User: The target is the PHLOEM PROTEIN 2-LIKE A9-like protein from Acer, with this sequence: MSHHEPESSEVSKTADETEITIRPRGFNIVWGKDTRYWQLPEKSLIIKTSTAEDLNRNKDTEAAAELKQVCWLEITGSVDVKAGKKYAIEFQVSMKPDAFGWSGCPVFMMAKVGKKGKYIWKKITTLEKRTNTDPFSIPETNSQLTIDVSSNATAPDNKLFFGLYEVWSGKWKGGLLIHKAIIRQI
The binder is a nanobody, and its starting sequence is: QVQLVESGGGLVQAGGSLRLSCGASGTNIRKYGMGWYRQASGKQRELVASILNNGLTLYADSVKGRFTISRDNAKNTVYLQMNSLKPEDTAVYYCKAWKRRGPGIEHYWGQGTQVTVSS

Predicted starting complex, target first:
């Protein structure tokens, strides 16, 4: 399998640790190494002379991962989370002018806390019939995917696993850009 | 040849229960996603429940809390426990197995088993 393995350098937190951002090379991406199916942004360069503001600005403007075409969409990640807190999970995405194949596809976002946790999920319907969009969040802000972390969660069971899936239809689909994932304490 | 054979269908009164089984041969289901679909007369085939090889389960909204999908890899079998059955659950139920094959999907269907729920 030509999976792309997540790079930990692509994960960042705000100073108060309430918001975690994962850039595209920080995901596990099925077929992500094969440029026939995905185009990932180049690795972040080590910025040795930039200010902290410049580093943050550069991270925010890095290119997205492009889904050229697949039948099996699976993007996953994981982050450490704090016991007793609640989190919202979103991807920031956009649709290219030539986006295709999304109509009727059962797209889901899923999450769990701990390896033995139960999945929660949200169906994503906002990719259908859209092309040439500005970046937008999935799920929509009025329908967030949220998960509570047990007050008793301790390592290693304090890890949030999440993902974006379309693994049922067998349809070719493409033209999706993944800009980042955001995991926000709420 | 990979074959899937459904069993456990039949006629049942509303409020009753049935357990469907899907036995596989010609392959090991350990690496497959497994699922149940149904098709009522005159309707499109729809997903009822799925269970991936990583344990992730999904259910159609219409069956949440009433149906449970499970798998027994040692017996090469997938089950659908259907409780609190309603007349609207009447359909032919099909088992499906699928996995990645290159950038595409390899999949197999069973021949189906009829479930009829009388009021």
């Amino acid at each position: 399998m030509s999976h792309h393995e997540p790079e930990s350098s692509e994960v960042s937190k705000t100073a108060d640790e309430t918001e975690i951002t994962i850039r595209p090379r920080g995901f596990n991406i099925v077929w992500g190494k094969d440029t026939r199916y995905w185009q990932l942004p180049e690795k972040s360069l080590i910025i040795k002379t930039s200010t902290a503001e410049d580093l943050n600005r550069n991270k925010d403007t890095e290119a997205a991962a492009e889904l050229k075409q697949v039948c099996w969409l699976e993007i996953t990640g994981s982050v450490d989370v704090k016991a007793g807190k609640k989190y919202a999970i979103e991807f920031q995405v956009s649709m290219k002018p030539d986006a295709f194949g999304w109509s009727g596809c059962p797209v889901f976002m899923m999450a769990k806390v701990g390896k033995k946790g139960k999945y929660i999920w949200k169906k994503i319907t906002t990719l259908e019939k859209r092309t040439n969009t500005d970046p937008f969040s999935i799920p929509e802000t009025n329908s967030q995917l949220t998960i509570d972390v047990s007050s008793n969660a301790t390592a290693p069971d304090n890890k949030l696993f999440f993902g974006l899936y379309e693994v049922w239809s067998g349809k070719w689909k493409g033209g999706l850009l993944i800009h980042k994932a955001i995991i926000r304490q709420i | 040849q990979v074959q899937l054979v459904e069993s456990g269908g039949g006629l049942v009164q509303a409020g009753g229960s049935l357990r469907l089984s899907c036995g596989a041969s010609g392959t090991n289901i350990r690496k497959y996603g497994m699922g149940w679909y149904r098709q009522a007369s005159g309707k499109q085939r729809e997903l009822v429940a799925s269970i991936l090889n990583n344990g992730l389960t999904l259910y159609a909204d219409s069956v949440k809390g009433r149906f449970t999908i499970s798998r027994d890899n040692a017996k090469n079998t997938v089950y659908l426990q259907m409780n609190s059955l309603k007349p609207e659950d009447t359909a032919v139920y099909y088992c499906k197995a699928w996995k990645r094959r290159g950038p595409g999907i390899e999949h197999y269907w069973g021949q189906g088993t009829q479930v009829t729920v009388s009021s």
Where does it sit on the target?

Reply: It sits on a surface rich in aromatic residues. In CDR2, the binder's Ser50 hydrogen-bonds to the target's Trp168, Leu52 rests on Val167, Leu56 covers Met110 and Tyr119, and Leu58 meets Phe108, Trp121 and Trp168. In CDR3, Trp98, Arg100, Pro103 and Ile105 gather around the target's Trp72 and Trp31, and Arg100 also forms a salt bridge with Glu74. These structures, and the direction of every binding change discussed here, are computer predictions that no experiment has confirmed.

User: Start in CDR2. What happens with Ser50Arg and Leu56Val together?

Reply: The design with Ser50Arg and Leu56Val is predicted to bind much more weakly, so the starting sequence remains the working design. Ser50 had its hydrogen bond to the target's Trp168, and Leu56 its cover over Met110 and Tyr119. The model places neither new side chain reliably, so their contacts can't be read. Arginine is far bulkier than serine, which may matter, but the pair doesn't show which swap does the harm.

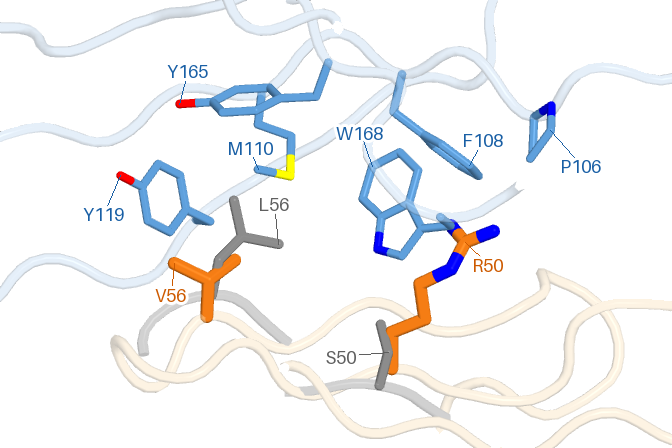
Ser50Arg and Leu56Val near the target's Met110, Tyr119 and Trp168, with old side chains gray, new ones orange and target residues blue. These views use one predicted model apiece and draw its polar contacts as dashes; the text follows the consensus of the predictions, so the two can differ.

User: And Leu52Ile, a change of shape with little change in chemistry?

Reply: Leu52Ile is predicted to be neutral, and it is not carried forward. Leu52 rests on the target's Val167; Ile52 makes only light contact with Val167 and Tyr165. Both side chains are greasy and equal in size, which probably explains why so little changes.

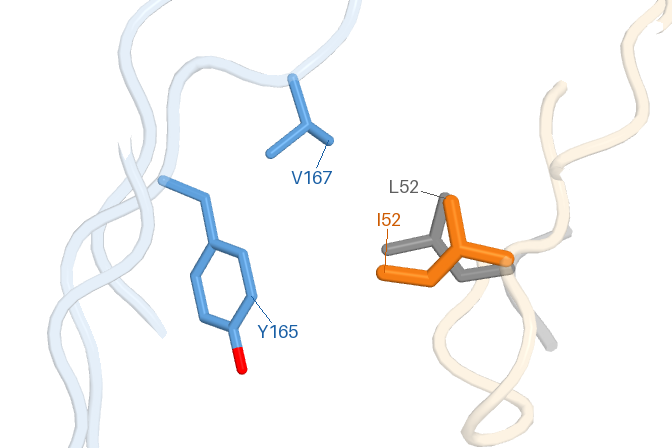
Leu52Ile beside the target's Tyr165 and Val167.

User: What if position 52 becomes glycine while CDR3 changes too: Leu52Gly with Arg100Tyr?

Reply: Together, Leu52Gly and Arg100Tyr are predicted to weaken binding by a large margin, and the working design stays put. Leu52 had Val167 to lean on, while Arg100 lay against the target's Val30 and Trp72 and paired with Glu74. Neither replacement has a dependable modelled position. Glycine has no side chain to cover Val167 and tyrosine has no positive charge for Glu74, so either could contribute; this design can't separate them.

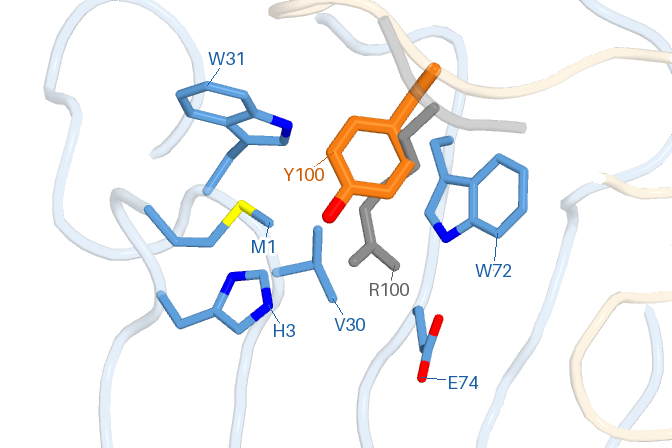
Arg100Tyr, with the target's Val30, Trp72 and Glu74 among the residues drawn.

User: Then take position 100 alone. How does Arg100Asn do?

Reply: Arg100Asn is predicted to be neutral, and the working design keeps its arginine. Asn100 still touches the target's Trp72 but loses Val30 and the salt bridge with Glu74, as expected of a shorter, uncharged side chain. The hydrogen bond from the binder's Lys96 to the backbone of Trp168 disappears as well. With so much lost at no predicted cost, the salt bridge seems to add little here.

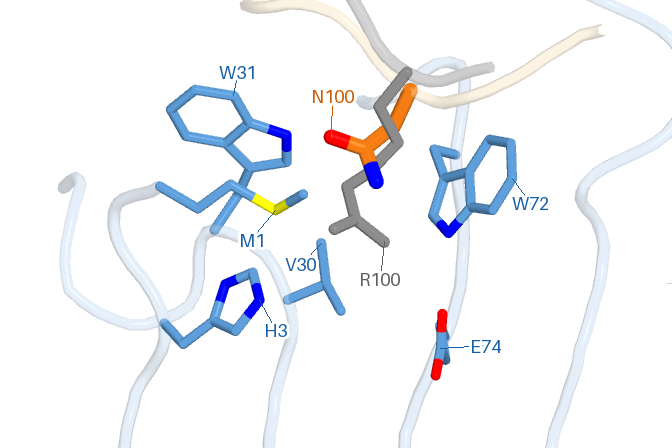
Arg100Asn facing the target's Val30, Trp72 and Glu74.

User: Back to CDR2, with Ser50Val on its own?

Reply: Ser50Val is predicted to impair binding, so Ser50 stays. Serine's hydrogen bond to the target's Trp168 goes, and Val50 finds no lasting contact to replace it. The likely reason is polarity: valine is close to serine in size, but its side chain cannot hydrogen-bond. Arg100 also loses its salt bridge with Glu74, though Arg100Asn suggests that this matters little.

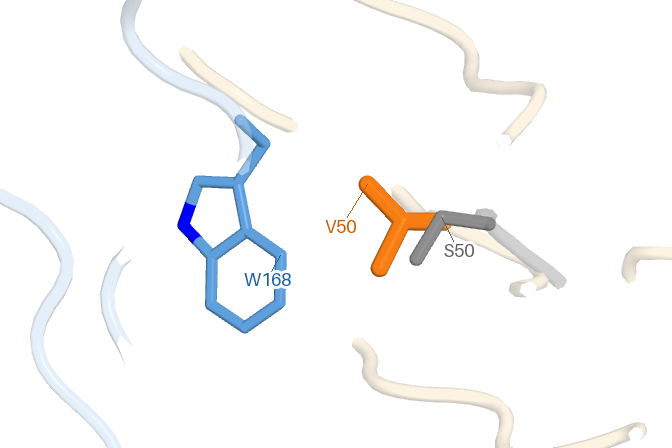
Ser50Val next to the target's Trp168.

User: Now two neighbors in CDR3: Gly102Ile and Pro103Val?

Reply: The pair Gly102Ile and Pro103Val comes out as predicted neutral and is not adopted. Gly102 gives up a backbone hydrogen bond to the target's Trp31, but Ile102 lies against that same residue. Pro103 had touched Trp31, Tyr37 and Trp172 of the target and shared a backbone hydrogen bond with Cys71; Val103 keeps only Trp172. The new greasy contact from Ile102 may offset some of that loss.

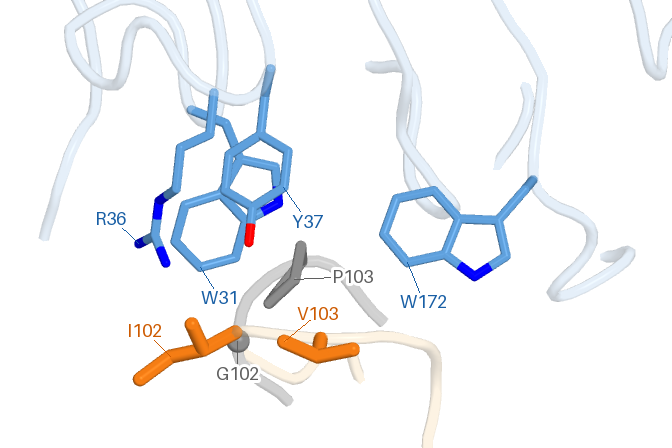
Gly102Ile and Pro103Val around the target's Trp31, Tyr37 and Trp172.

User: What about Leu52Arg with Leu58Tyr in CDR2?

Reply: Leu52Arg plus Leu58Tyr is predicted to be strongly deleterious, and both leucines remain. Leu52 rests on Val167, and Leu58 fills in against the target's Phe108, Trp121 and Trp168. The model can't settle where either new side chain goes. Putting arginine's charge where a leucine met a valine is a plausible problem, but the tyrosine could be just as much to blame.

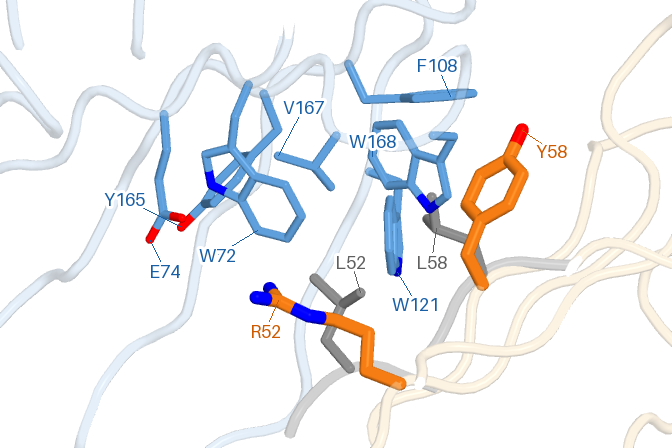
Leu52Arg and Leu58Tyr among the target's Phe108, Trp121, Val167 and Trp168.

User: And Leu58Gln, combined with Pro103Lys in CDR3?

Reply: For Leu58Gln with Pro103Lys, a large loss of binding is predicted, and the working design is unchanged. Leu58 had its aromatic neighbors Phe108, Trp121 and Trp168, and Pro103 its place among Trp31, Tyr37 and Trp172. Neither Gln58 nor Lys103 is modelled with any certainty. Both swaps put a polar side chain among aromatic rings, a likely mismatch, though its cost can't be divided between them.

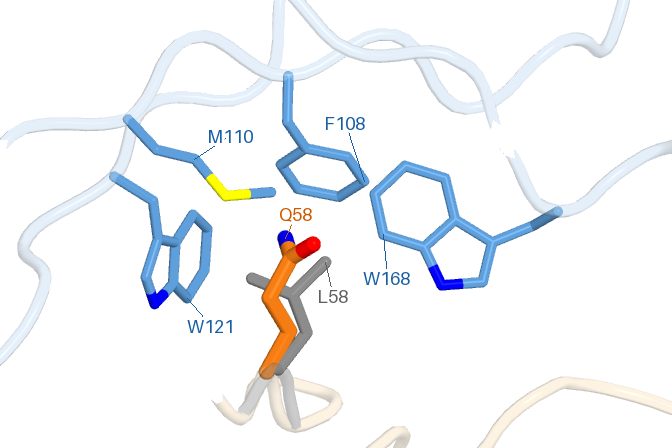
Leu58Gln near the target's Phe108, Met110, Trp121 and Trp168, with the variant laid onto the earlier design's pose.

User: Does Leu56 tolerate a polar side chain, as in Leu56Gln?

Reply: Leu56Gln is predicted to bind more weakly, so leucine is kept. Leu56 covers the target's Met110 and Tyr119, and the model gives no trustworthy placement for Gln56. A polar amide is probably a poorer partner than leucine for a greasy residue like Met110.

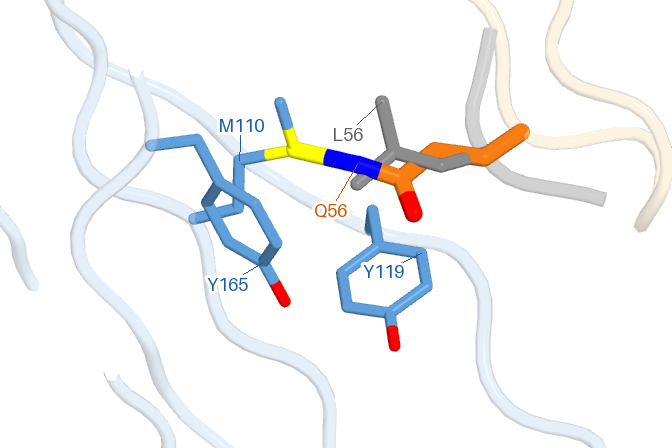
Leu56Gln near the target's Met110, Tyr119 and Tyr165.

User: The target has many aromatic residues here. Does Pro103Trp add a useful one?

Reply: Pro103Trp is predicted to weaken binding, and Pro103 stays. Trp103 still reaches the target's Tyr37 and Trp172, but it loses Trp31 and the backbone hydrogen bond with Cys71. Tryptophan is much larger than proline, so it may simply be too big for this spot.

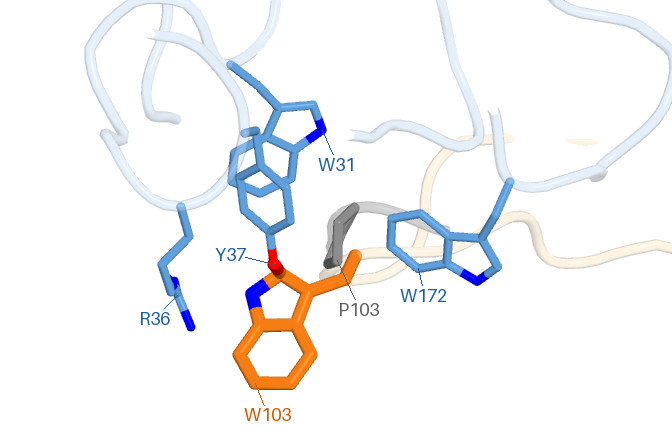
Pro103Trp beside the target's Trp31, Tyr37 and Trp172.

User: Same idea in CDR2: Leu56Tyr?

Reply: A predicted loss again: Leu56Tyr goes no further. Yet Tyr56 keeps Leu56's contacts with Met110 and Tyr119 and adds the target's Trp121. The contacts therefore don't explain the result. Tyrosine's extra bulk or its polar hydroxyl may carry a cost that a contact list doesn't show.

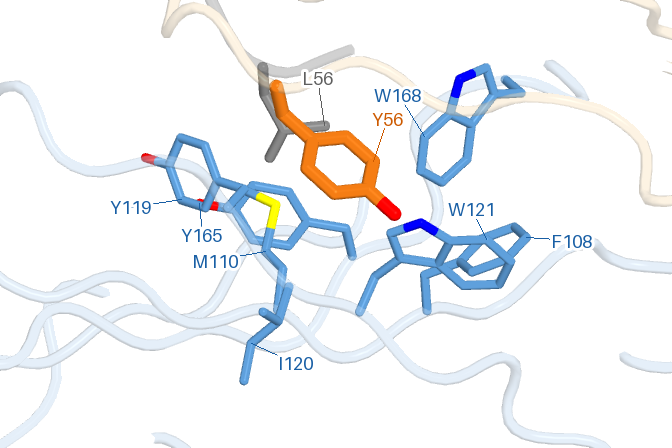
Leu56Tyr with the target's Met110, Tyr119 and Trp121 among the residues drawn.

User: Next, two positions that made no steady contact: Tyr32Asp in CDR1 and Thr57Ile in CDR2?

Reply: Tyr32Asp and Thr57Ile together are predicted to improve binding, and both enter the working design. Asp32 now lies against the target's Trp72, and Ile57 lightly brushes Trp121. The salt bridge from Arg100 to Glu74 is lost along the way. Ile57's greasy side chain should suit Trp121 better than threonine's did, but the gain can't be assigned to either swap.

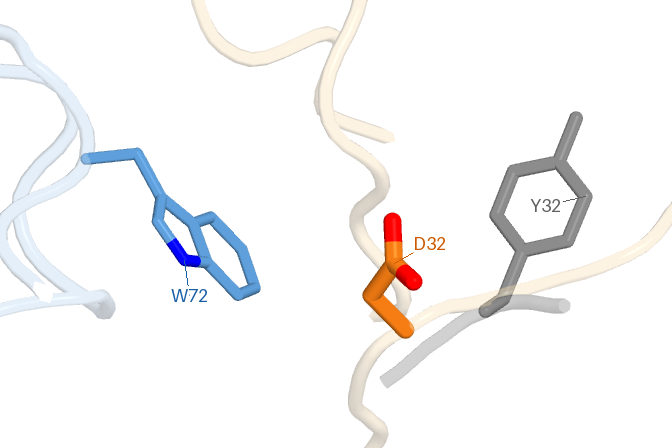
Tyr32Asp beside the target's Trp72.

User: On that new background, how do Leu58Phe and Arg100Glu fare?

Reply: With Leu58Phe and Arg100Glu, the design is predicted to bind more weakly, so neither is kept. Phe58 retains Leu58's contacts with Phe108, Trp121 and Trp168. Glu100 still touches Trp72 and gains contact and a hydrogen bond with the target's Trp31. Against that, Asp32 loses Trp72 and the binder's Lys64 loses Trp121. Reversing the charge at position 100, in a region that includes the target's Glu74, may hurt, but Phe58 can't be cleared.

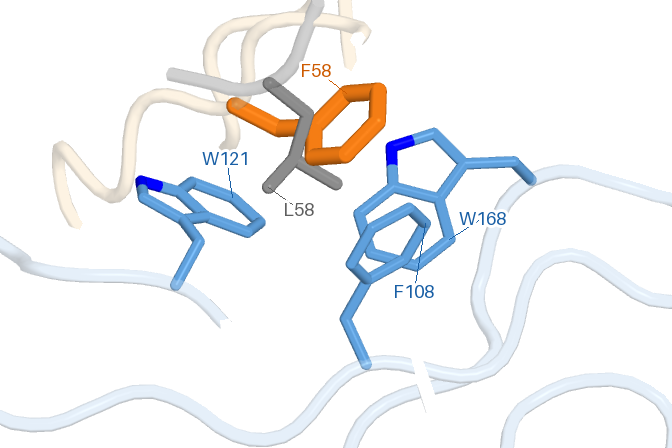
Leu58Phe among the target's Phe108, Trp121 and Trp168.

User: What does His107Ser do, near the end of CDR3?

Reply: His107Ser is predicted to strengthen binding, and it joins the working design. His107 only grazed the target's Trp168, Ser169 and Gly170, and Ser107 makes no steady contact at all. Meanwhile Pro103 gains contact with Trp31 and a backbone hydrogen bond with Trp72. The smaller serine may let the loop settle differently, though the contacts don't prove it.

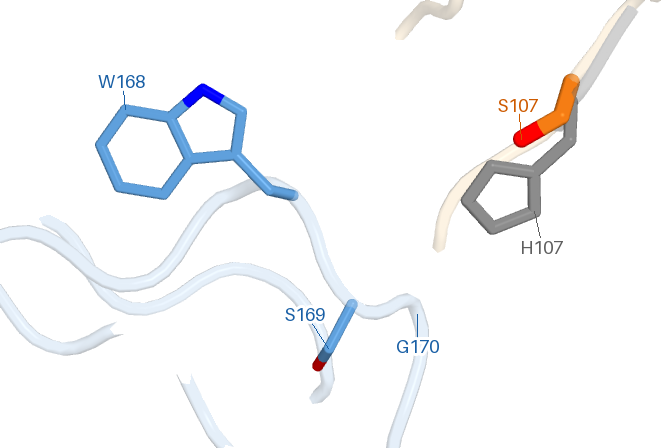
His107Ser near the target's Trp168, Ser169 and Gly170.

User: And Trp98Ile, which removes a large aromatic side chain from CDR3?

Reply: Trp98Ile brings a predicted gain and is carried forward. Trp98 touched the target's Trp72 and Trp168 and hydrogen-bonded to the backbone of Val167; Ile98 rests on Trp72 and Val167. Elsewhere, the binder's own Tyr37 gains a hydrogen bond to the backbone of Trp168, and Ser50 and Arg100 pick up contacts with Trp168 and Val30. Asp32 loses Trp72, and Gly102 its backbone bond to Trp31. Perhaps a smaller greasy side chain fits better here, with the neighbors making up for what tryptophan gave.

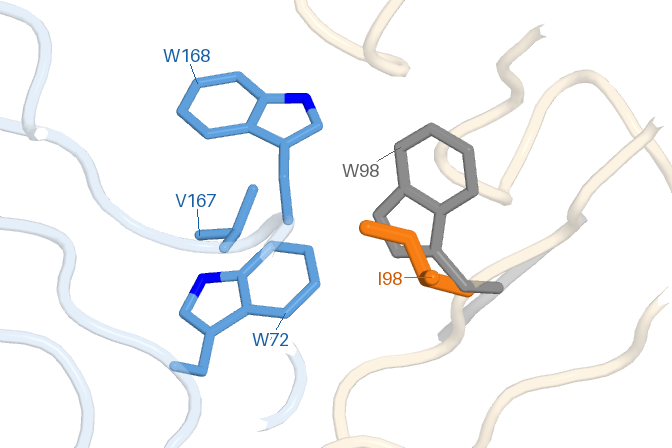
Trp98Ile beside the target's Trp72, Val167 and Trp168.

User: Now Lys31Leu in CDR1 with Ile105Val in CDR3?

Reply: Lys31Leu and Ile105Val, as a pair, are predicted to be beneficial, and both are adopted. Position 31 has no steady contact before or after. Val105 keeps the target's Cys71 and Trp72 but gives up Val167, as a slightly smaller side chain might. Asp32 regains Trp72, while the binder's Tyr37 loses its bond to Trp168. These mixed changes don't account for the gain, nor do they show which swap brings it.

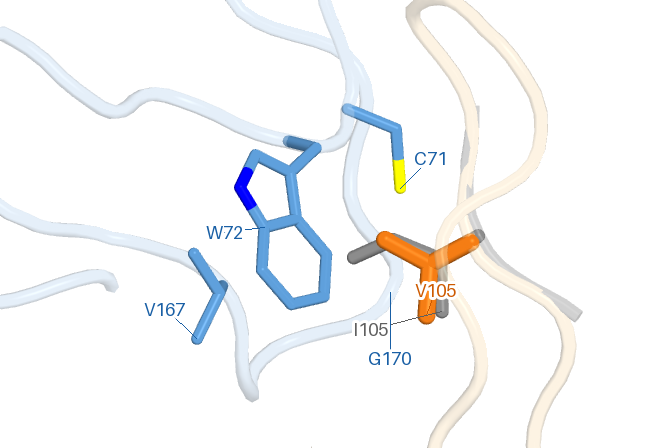
Ile105Val near the target's Cys71, Trp72 and Val167.

User: Would a larger side chain there do more? Try Val105Tyr with Leu52Ile.

Reply: Val105Tyr with Leu52Ile is predicted to impair binding severely, so the working design keeps Val105 and Leu52. Tyr105 holds Trp72 and gains contact and a hydrogen bond with Gly170, but drops Cys71. Ile52 loses Trp168, Ile57 its backbone bond to Trp121, and Ile98 its contact with Val167. Since Leu52Ile alone was predicted neutral on the starting design, tyrosine's bulk is the likelier culprit, though the background has changed since.

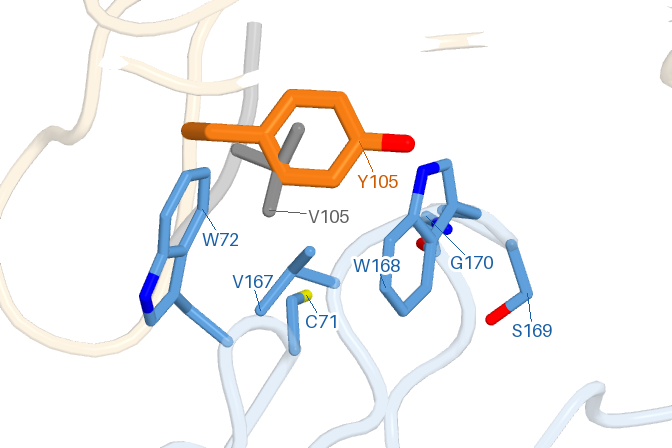
Val105Tyr beside the target's Cys71, Trp72 and Gly170.

User: And Val105Pro, by itself?

Reply: Val105Pro is predicted to weaken binding greatly, and Val105 stays. Pro105 keeps Cys71 and touches Trp172, but loses Trp72. Leu52 also comes away from Tyr165, Val167 and Trp168. Arg100 regains its salt bridge with Glu74, and the binder's Tyr37 and Leu47 gain contacts with Trp168, evidently without making up the difference. Proline's rigidity may be what disturbs the loop, but the contacts alone can't settle that.

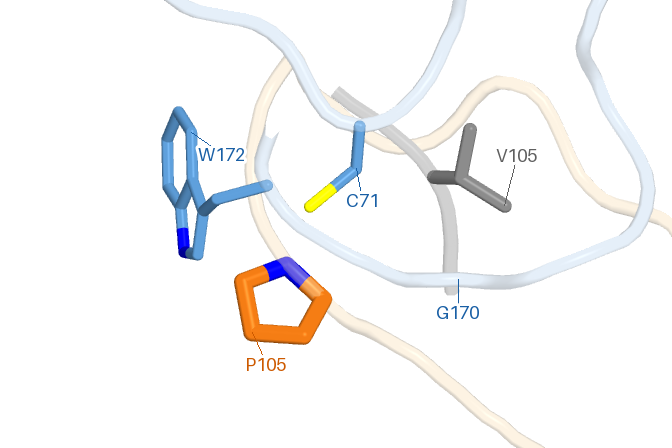
Val105Pro near the target's Cys71, Gly170 and Trp172, with the old binder laid onto the new pose.

User: Which design is best overall, then?

Reply: The best is the working design carrying Lys31Leu, Tyr32Asp, Thr57Ile, Trp98Ile, Ile105Val and His107Ser. It is predicted to bind far more tightly than the start, and the model is confident in its interface, but whether it really binds is unknown. Its sequence is: QVQLVESGGGLVQAGGSLRLSCGASGTNIRLDGMGWYRQASGKQRELVASILNNGLILYADSVKGRFTISRDNAKNTVYLQMNSLKPEDTAVYYCKAIKRRGPGVESYWGQGTQVTVSS

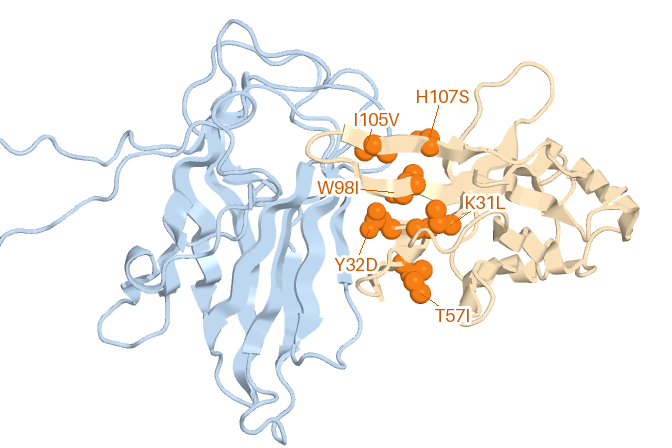
The whole final complex, with the target pale blue, the binder pale orange and the side chains that differ from the start shown as orange spheres.

User: So what does this target want from a binder?

Reply: The predictions favor greasy, well-sized side chains against its aromatic surface, with a few polar contacts at the right places. In CDR2, they favor leucine at 56, where both glutamine and tyrosine cost binding on their own. Leucine also looks best at 58, facing Phe108 and Trp121, though every alternative there came with another swap. At 52, leucine meets Tyr165, Val167 and Trp168; isoleucine was tolerated on the starting design, while glycine and arginine appeared only in poor pairs. Position 50 favors a small polar serine that can hydrogen-bond to Trp168.

In CDR3, the predictions favor isoleucine over tryptophan at 98, against Trp72 and Val167. Valine works at 105, beside Cys71 and Trp72, where proline is to be avoided and tyrosine probably is too. Proline suits 103, among Trp31, Tyr37 and Trp172; tryptophan does worse there, and lysine is suspect. Position 100 is more forgiving: asparagine matched arginine, and the final design does without the salt bridge to Glu74, but glutamate is a doubtful choice.

Positions with little contact still deserve attention. Serine at 107 helped by itself, and the swaps at 31, 32 and 57 belonged to improving pairs, though their separate shares are unknown. The broader lesson is that more contact isn't always better: Leu56Tyr added a contact and was still predicted to bind more weakly.